The surface this binder covered was mostly helical: a hydrophobic patch of leucines, isoleucines and methionines, bordered by charged and polar side chains. It belonged to a DUF2200 domain-containing protein from the Terrabacteria group.

Here was the target: MANPKLLQMSFSRIYDAYVQKLARKGQSEQDLRTTITWLTGYSSTALQQQLDNQVSLTTFFTAMPQLNQNADKITGVICGVRVESITDPLMQRIRYLDKLVDELARGKDMAKILRA

And here was the starting design, a two-helix minibinder of 74 residues: FEGLSGEERERLRARLRALLEFLKGVARSMYKDYLELKEELANTGDEAEAARLRRRIRNFGDFLAEFIEIIRSQ

Here is the predicted structure of the unmutated complex.
């Protein structure tokens, strides 16, 4: 049985992991922030407040202002999971970001990452 | 899980399993980056770059230790 303390893992830890993964691929932290604000509706300032307050991963995605209306255009597989098939809203939001970060790490144009 | 219906408990268990799998993926990615950063540190001659690499390596080690502790705290 998975430990319930996993629900308390801070989003800032995941964010830092993504920054470093992207840095290794030559991709900017600014593009990561743009991707997150597009997906979640947080402003740049609100995003920074969530990071500084070390809000949990669960809280970050549950309390986000608004899932982007084009998030359903995020499709495909990430780490063996097909994102459009996920039924748990929290887990789908987490995997939406995971998929977009994978695309950014692979060098996909921001104009294509930010679904229109 | 006290006070939850059987259905609510099953949904929570499924969520925790899915979250664990996600975090395992993050940890594997970070471990790969950690190894690459150590290799890069061994090959850099620039002192300022070496200092930056040491900080990044420490940050990854701290995350991995925190994650392992959460898994073991049953």
């Amino acid at each position: 049985m998975a430990n319930p303390k996993l629900l308390q893992m801070s989003f800032s830890r995941i964010y830092d992991a993504y920054v470093q993964k992207l840095a290794r691929k030559g991709q900017s932290e600014q593009d990561l922030r743009t991707t997150i604000t597009w997906l979640t509706g947080y402003s740049s300032t609100a995003l920074q407040q969530q990071l500084d307050n070390q809000v949990s991963l669960t809280t970050f995605f549950t309390a986000m202002p608004q899932l982007n209306q084009n998030a359903d255009k995020i499709t495909g597989v990430i780490c063996g999971v097909r994102v459009e098939s996920i039924t748990d809203p929290l887990m789908q939001r987490i995997r939406y970001l995971d998929k977009l970060v994978d695309e950014l790490a692979r060098g996909k144009d921001m104009a294509k990452i930010l679904r229109a | 899980f006290e006070g939850l219906s059987g259905e609510e408990r099953e949904r929570l268990r499924a969520r925790l399993r899915a979250l664990l799998e996600f975090l395992k993926g993050v940890a594997r990615s970070m471990y790969k980056d950690y190894l690459e950063l150590k290799e890069e540190l061994a090959n850099t001659g620039d002192e300022a770059e070496a200092a930056r690499l040491r900080r990044r390596i420490r940050n990854f080690g701290d995350f991995l230790a925190e994650f392992i502790e959460i898994i073991r705290s049953q």

Every structure was predicted and every verdict on binding inferred from those structures, with nothing measured.

The first variant combined L20W and F22Y in the binder's first helix. With these changes, it was predicted to grip the target about the same. W20 lay against target L6, as the leucine had. Y22 kept the ring's place among target I14, L57, I94, R95 and D98, adding a hydrogen bond to Y18 without evident benefit. The start remained the working design.

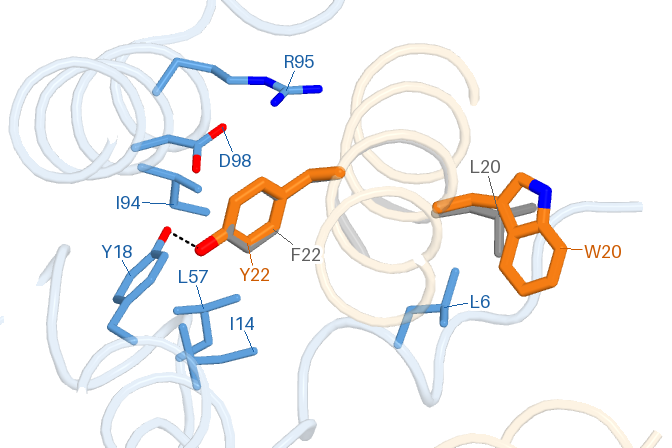
F22Y and L20W, old side chains gray and new ones orange, with target residues including L6, I14 and Y18 in blue. Throughout, dashed lines are the polar contacts of just the one model drawn; the text goes by what most predictions agree on, which may be fewer bonds.

Under E36D and N59I, one in each helix, predicted binding was improved. The shorter D36 gave up a salt bridge to target R24, and I59 only grazed target R13 and D16, so the local contacts hardly explained it. Elsewhere, binder F63 and E66 gained contact with target M9. Both changes entered the working design.

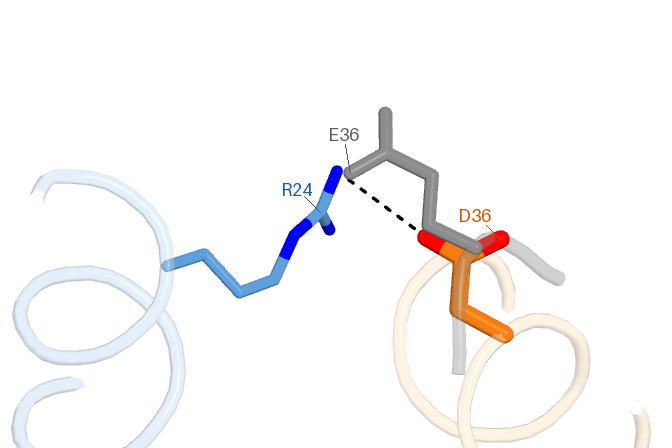
E36D beside target R24.

Next came L16I and F22W, whose computed effect on binding was strongly negative. I16 kept target A2 but lost P4 and L7. W22 stayed in the hydrophobic pocket and hydrogen-bonded to target D98, while binder V26 came away from target I14. The bulkier ring may have disturbed the fit, though either change could have been responsible.

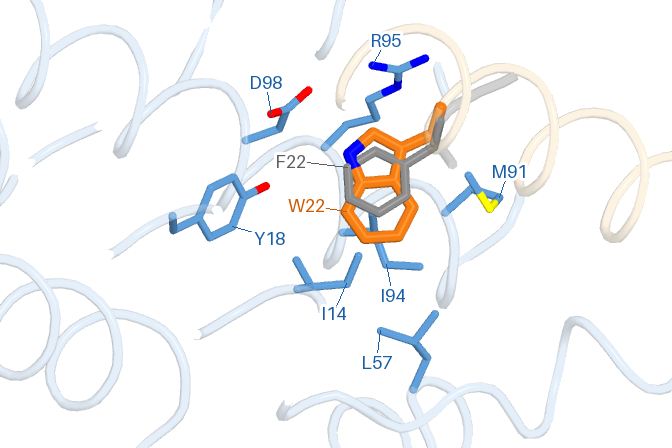
F22W among target I14, L57, I94, R95 and D98.

For L37M and F63I, the modelled outcome was better engagement of the target. M37, on the first helix, settled against target R24. On the second, I63 met target D16 and A17, where the phenylalanine had covered M9 and R13. The whole binder shifted, so the benefit may have come from a new seating. Both changes were carried forward.

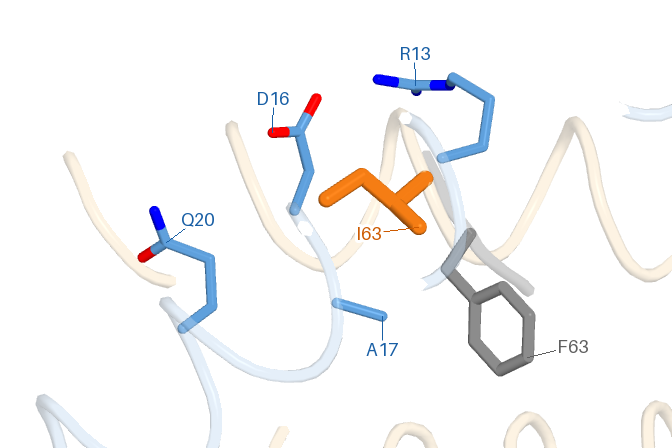
F63I near target R13, D16, A17 and Q20, with the old binder laid onto the new pose.

After S29T and M30Y, predicted binding moved downward from the working design. Binder T29 made fuller contact with target K21, and Y30 added a hydrogen bond to the backbone of target A17. But binder I63 lost target D16, perhaps because a large ring over that alanine crowded the neighboring helix.

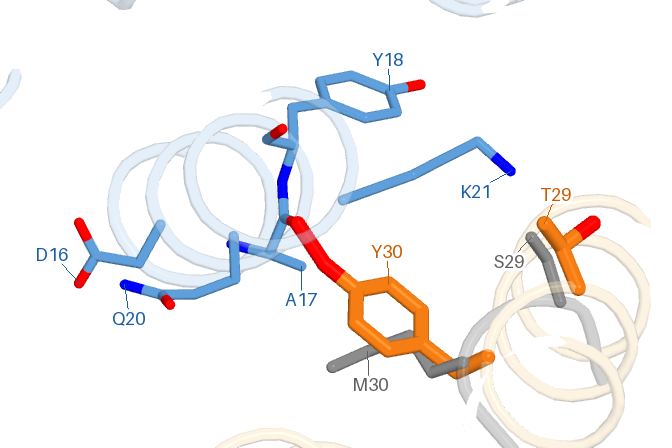
M30Y and S29T facing target A17, Q20 and K21.

As a result of A18E and I59V, computed affinity was neither gained nor lost. E18 still touched target M91, although it brought a negative charge near target D88. The smaller V59 reached target Q20 just as isoleucine had. The packing was largely intact, and the working design stood.

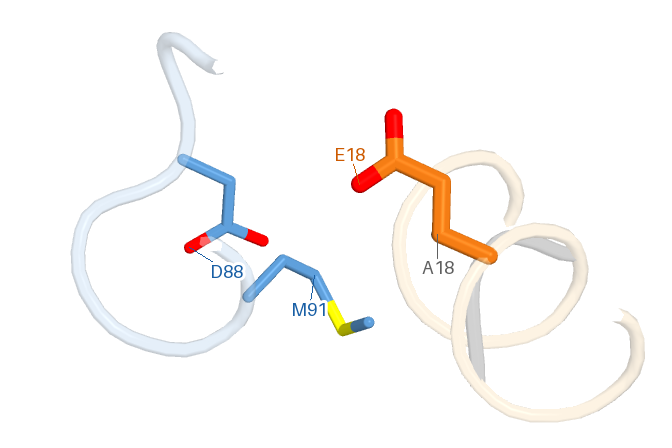
A18E beside target D88 and M91.

With R15K and F67V, the binder was expected to hold the target less well. On the first helix, lysine kept the salt bridge to target D88 but lost arginine's packing against L90 and M91. On the second, valine reached only target M9, whereas phenylalanine had also spanned R13, I14 and A17. Either loss of coverage could have mattered.

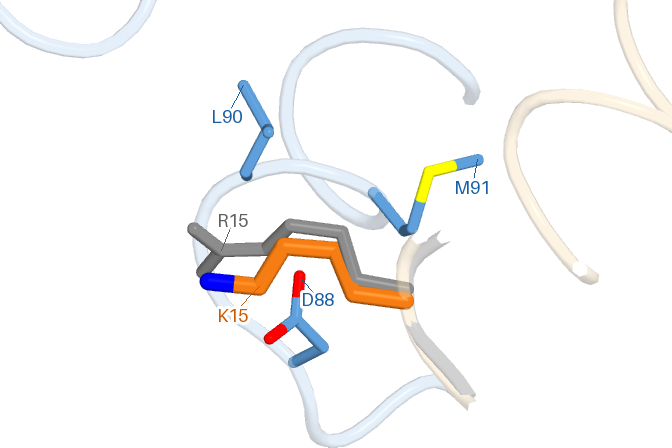
R15K near target D88, L90 and M91.

Modelled binding under E40R and R56L was impaired. Binder E40 had formed a salt bridge with target R24, and arginine there put two positive charges together. Binder position 56 only skimmed the target before and after, which made the charge reversal the likelier cause, though it was never tried alone.

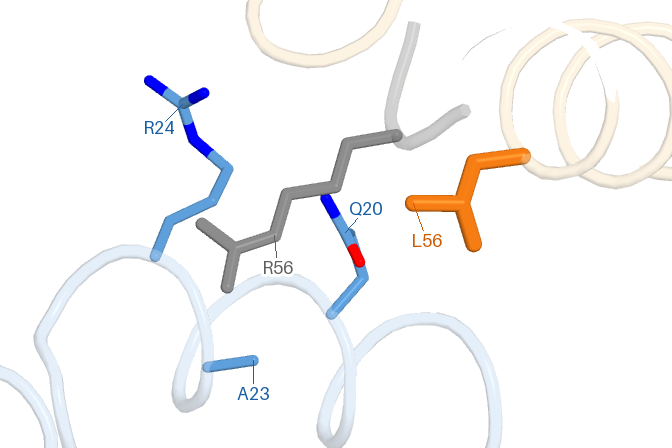
R56L near target Q20, A23 and R24.

The predicted effect of F1I and L19I was neutral. The binder's first residue, in a loop, had no lasting contact either way. I19 touched target L6 and M91 as leucine had, suggesting that this hydrophobic spot tolerated different branching. Neither change was kept.

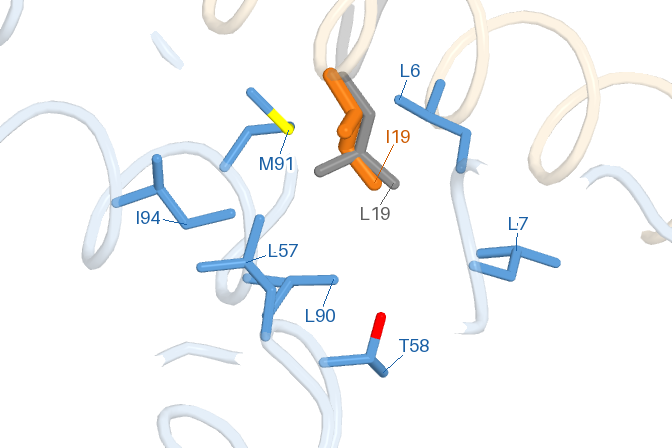
L19I among target L6, L7, M91 and I94.

The computed outcome of F22W and F67K was a loss of engagement. W22 again hydrogen-bonded to target D98, while K67 merely brushed target M9, R13 and I14, where phenylalanine had lain snugly. Lysine seemed a poor match for a greasy patch beside an arginine, but the tryptophan may have shared the blame.

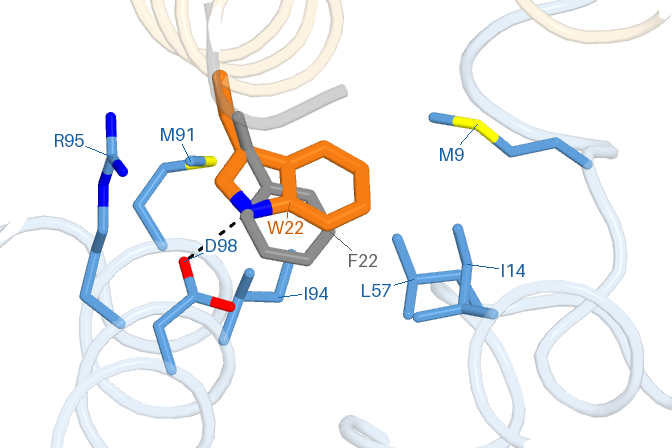
F22W surrounded by target I14, L57, M91, I94 and D98.

Following M30L and F60T, the model moved binding upward. L30 kept methionine's contact with target A17, and T60, on the second helix, largely withdrew from target Q20. Binder D33 also lost its salt bridge to target R24, so the contacts did not explain the gain. Less bulk here may have helped the helices settle. This became the working design.

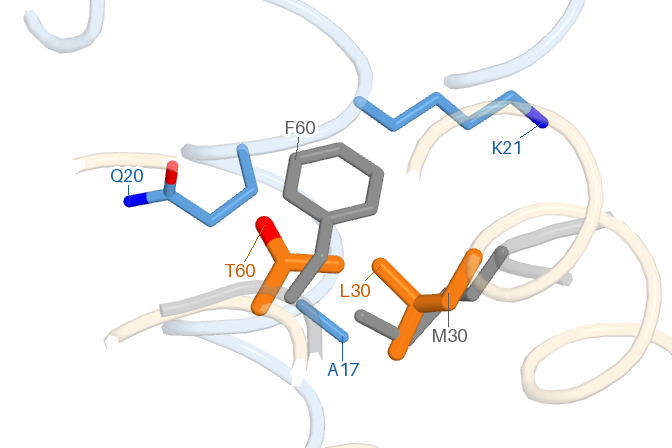
M30L and F60T opposite target A17, Q20 and K21.

As a result of F22W and I63F, predicted affinity was lost. W22 no longer contacted target D98. The restored F63 touched more than isoleucine had, adding target R13 and Q20, yet binder L30 lost target A17 and binder E66 lost its packing against target R13. Bigger side chains had apparently made their contacts at their neighbors' expense.

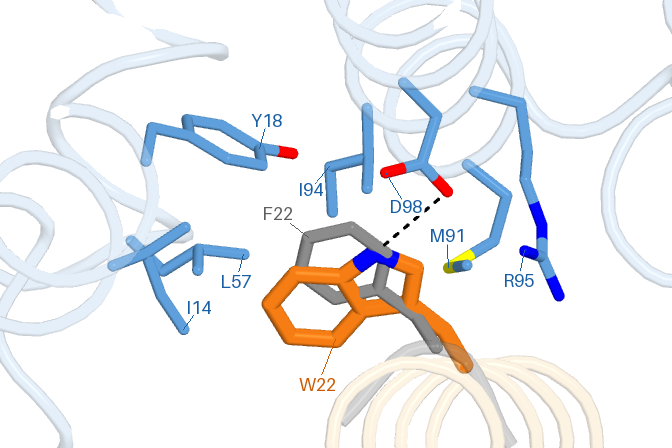
F22W with target I14, L57, I94 and R95.

With D62W and F67W, both in the second helix, the modelled grip was worse. W62 found no stable partner, where aspartate had grazed target R13. W67 covered the same residues as phenylalanine, but binder E69 and I70 both came away from target K5, as though the added bulk had nudged the end of the helix.

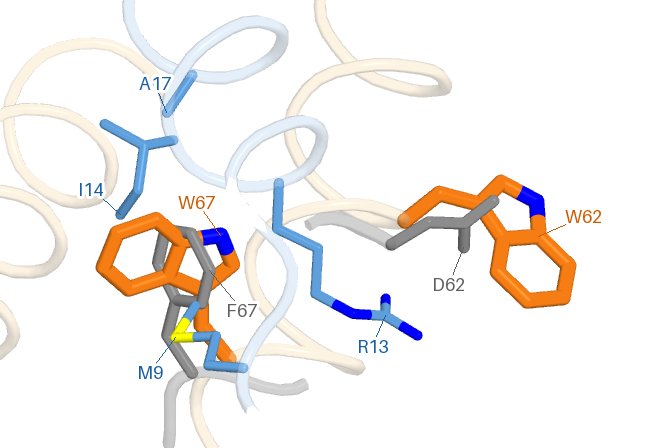
F67W and D62W near target M9, R13, I14 and A17.

Under L19F and F67I, computed binding was preserved. F19 extended beyond target L6 and M91 to L7, M9, L57 and I94, while I67 retreated to target M9 alone. Fuller packing by the first helix may have offset thinner packing by the second. The working design stayed as it was.

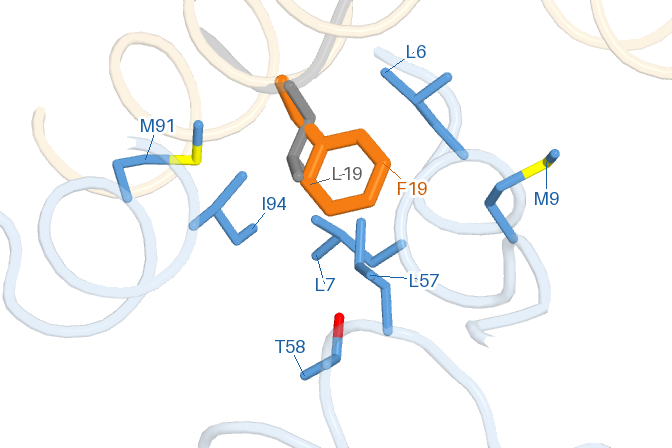
L19F among target L6, L7, M9, L57, M91 and I94.

Then came L30F and Q74A, and their predicted effect was negative. F30 reached target Q20 as well as A17, while alanine at the binder's tail could not keep glutamine's hydrogen bond to target N3. The cost could have come from that bond or from again placing a ring at binder position 30.

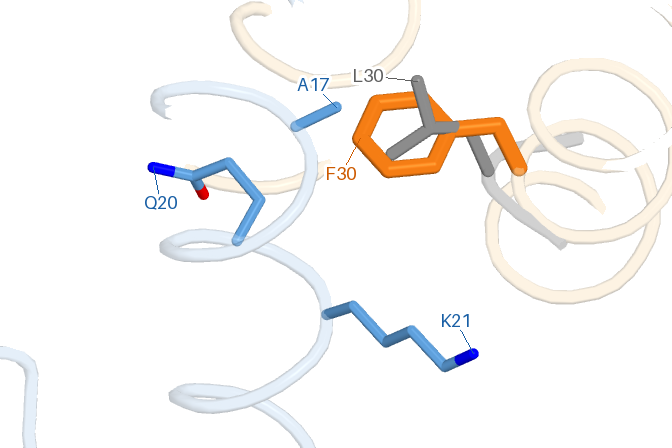
L30F beside target A17, Q20 and K21.

For E21Q and D33Q, in the first helix, the modelled outcome was no change in engagement. Binder position 21 remained at the fringe of target R95. Q33 kept contact with target R24 and added packing and a backbone hydrogen bond at K21, a bond perhaps worth little in competition with water. Neither change was kept.

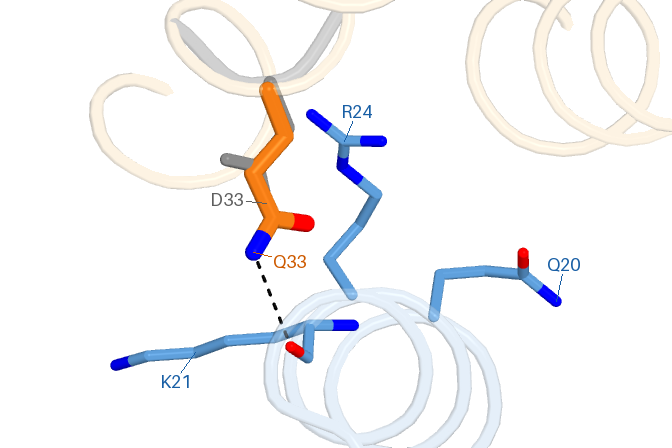
D33Q near target Q20, K21 and R24.

So the best design in the series carried M30L, E36D, L37M, N59I, F60T and F63I. Its predicted binding ranked far above the start's, and its interface was modelled with confidence.

This was its sequence: FEGLSGEERERLRARLRALLEFLKGVARSLYKDYLDMKEELANTGDEAEAARLRRRIRITGDILAEFIEIIRSQ

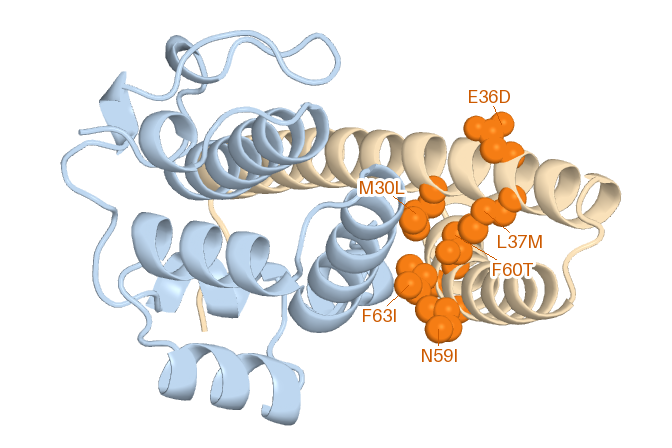
The final complex, target pale blue and binder pale orange, with side chains that differ from the start as orange spheres.

What, then, did this target want? The predictions favored a hydrophobic center, with binder F22 in the pocket around target I14, L57 and I94, binder L19 against target L6 and M91, and binder F67 across target M9, R13, I14 and A17. Tyrosine was tolerated at 22, and isoleucine or phenylalanine at 19. Along the target helix from D16 to R24, they favored medium-sized nonpolar side chains, the binder's L30, M37, I59 and I63, with smaller residues at 36 and 60. Around the rim, binder R15, E40, E66 and E69 paired with target D88, R24, R13 and K5, respectively.

The predictions went against variants with tryptophan at binder position 22, aromatic rings at 30 or 63, or a positive charge at 40. Replacing binder F67 broke even only alongside L19F. Because the changes came in pairs, each of these preferences remained an inference, but together they favored side chains sized to their sites over those that simply touched more of the target.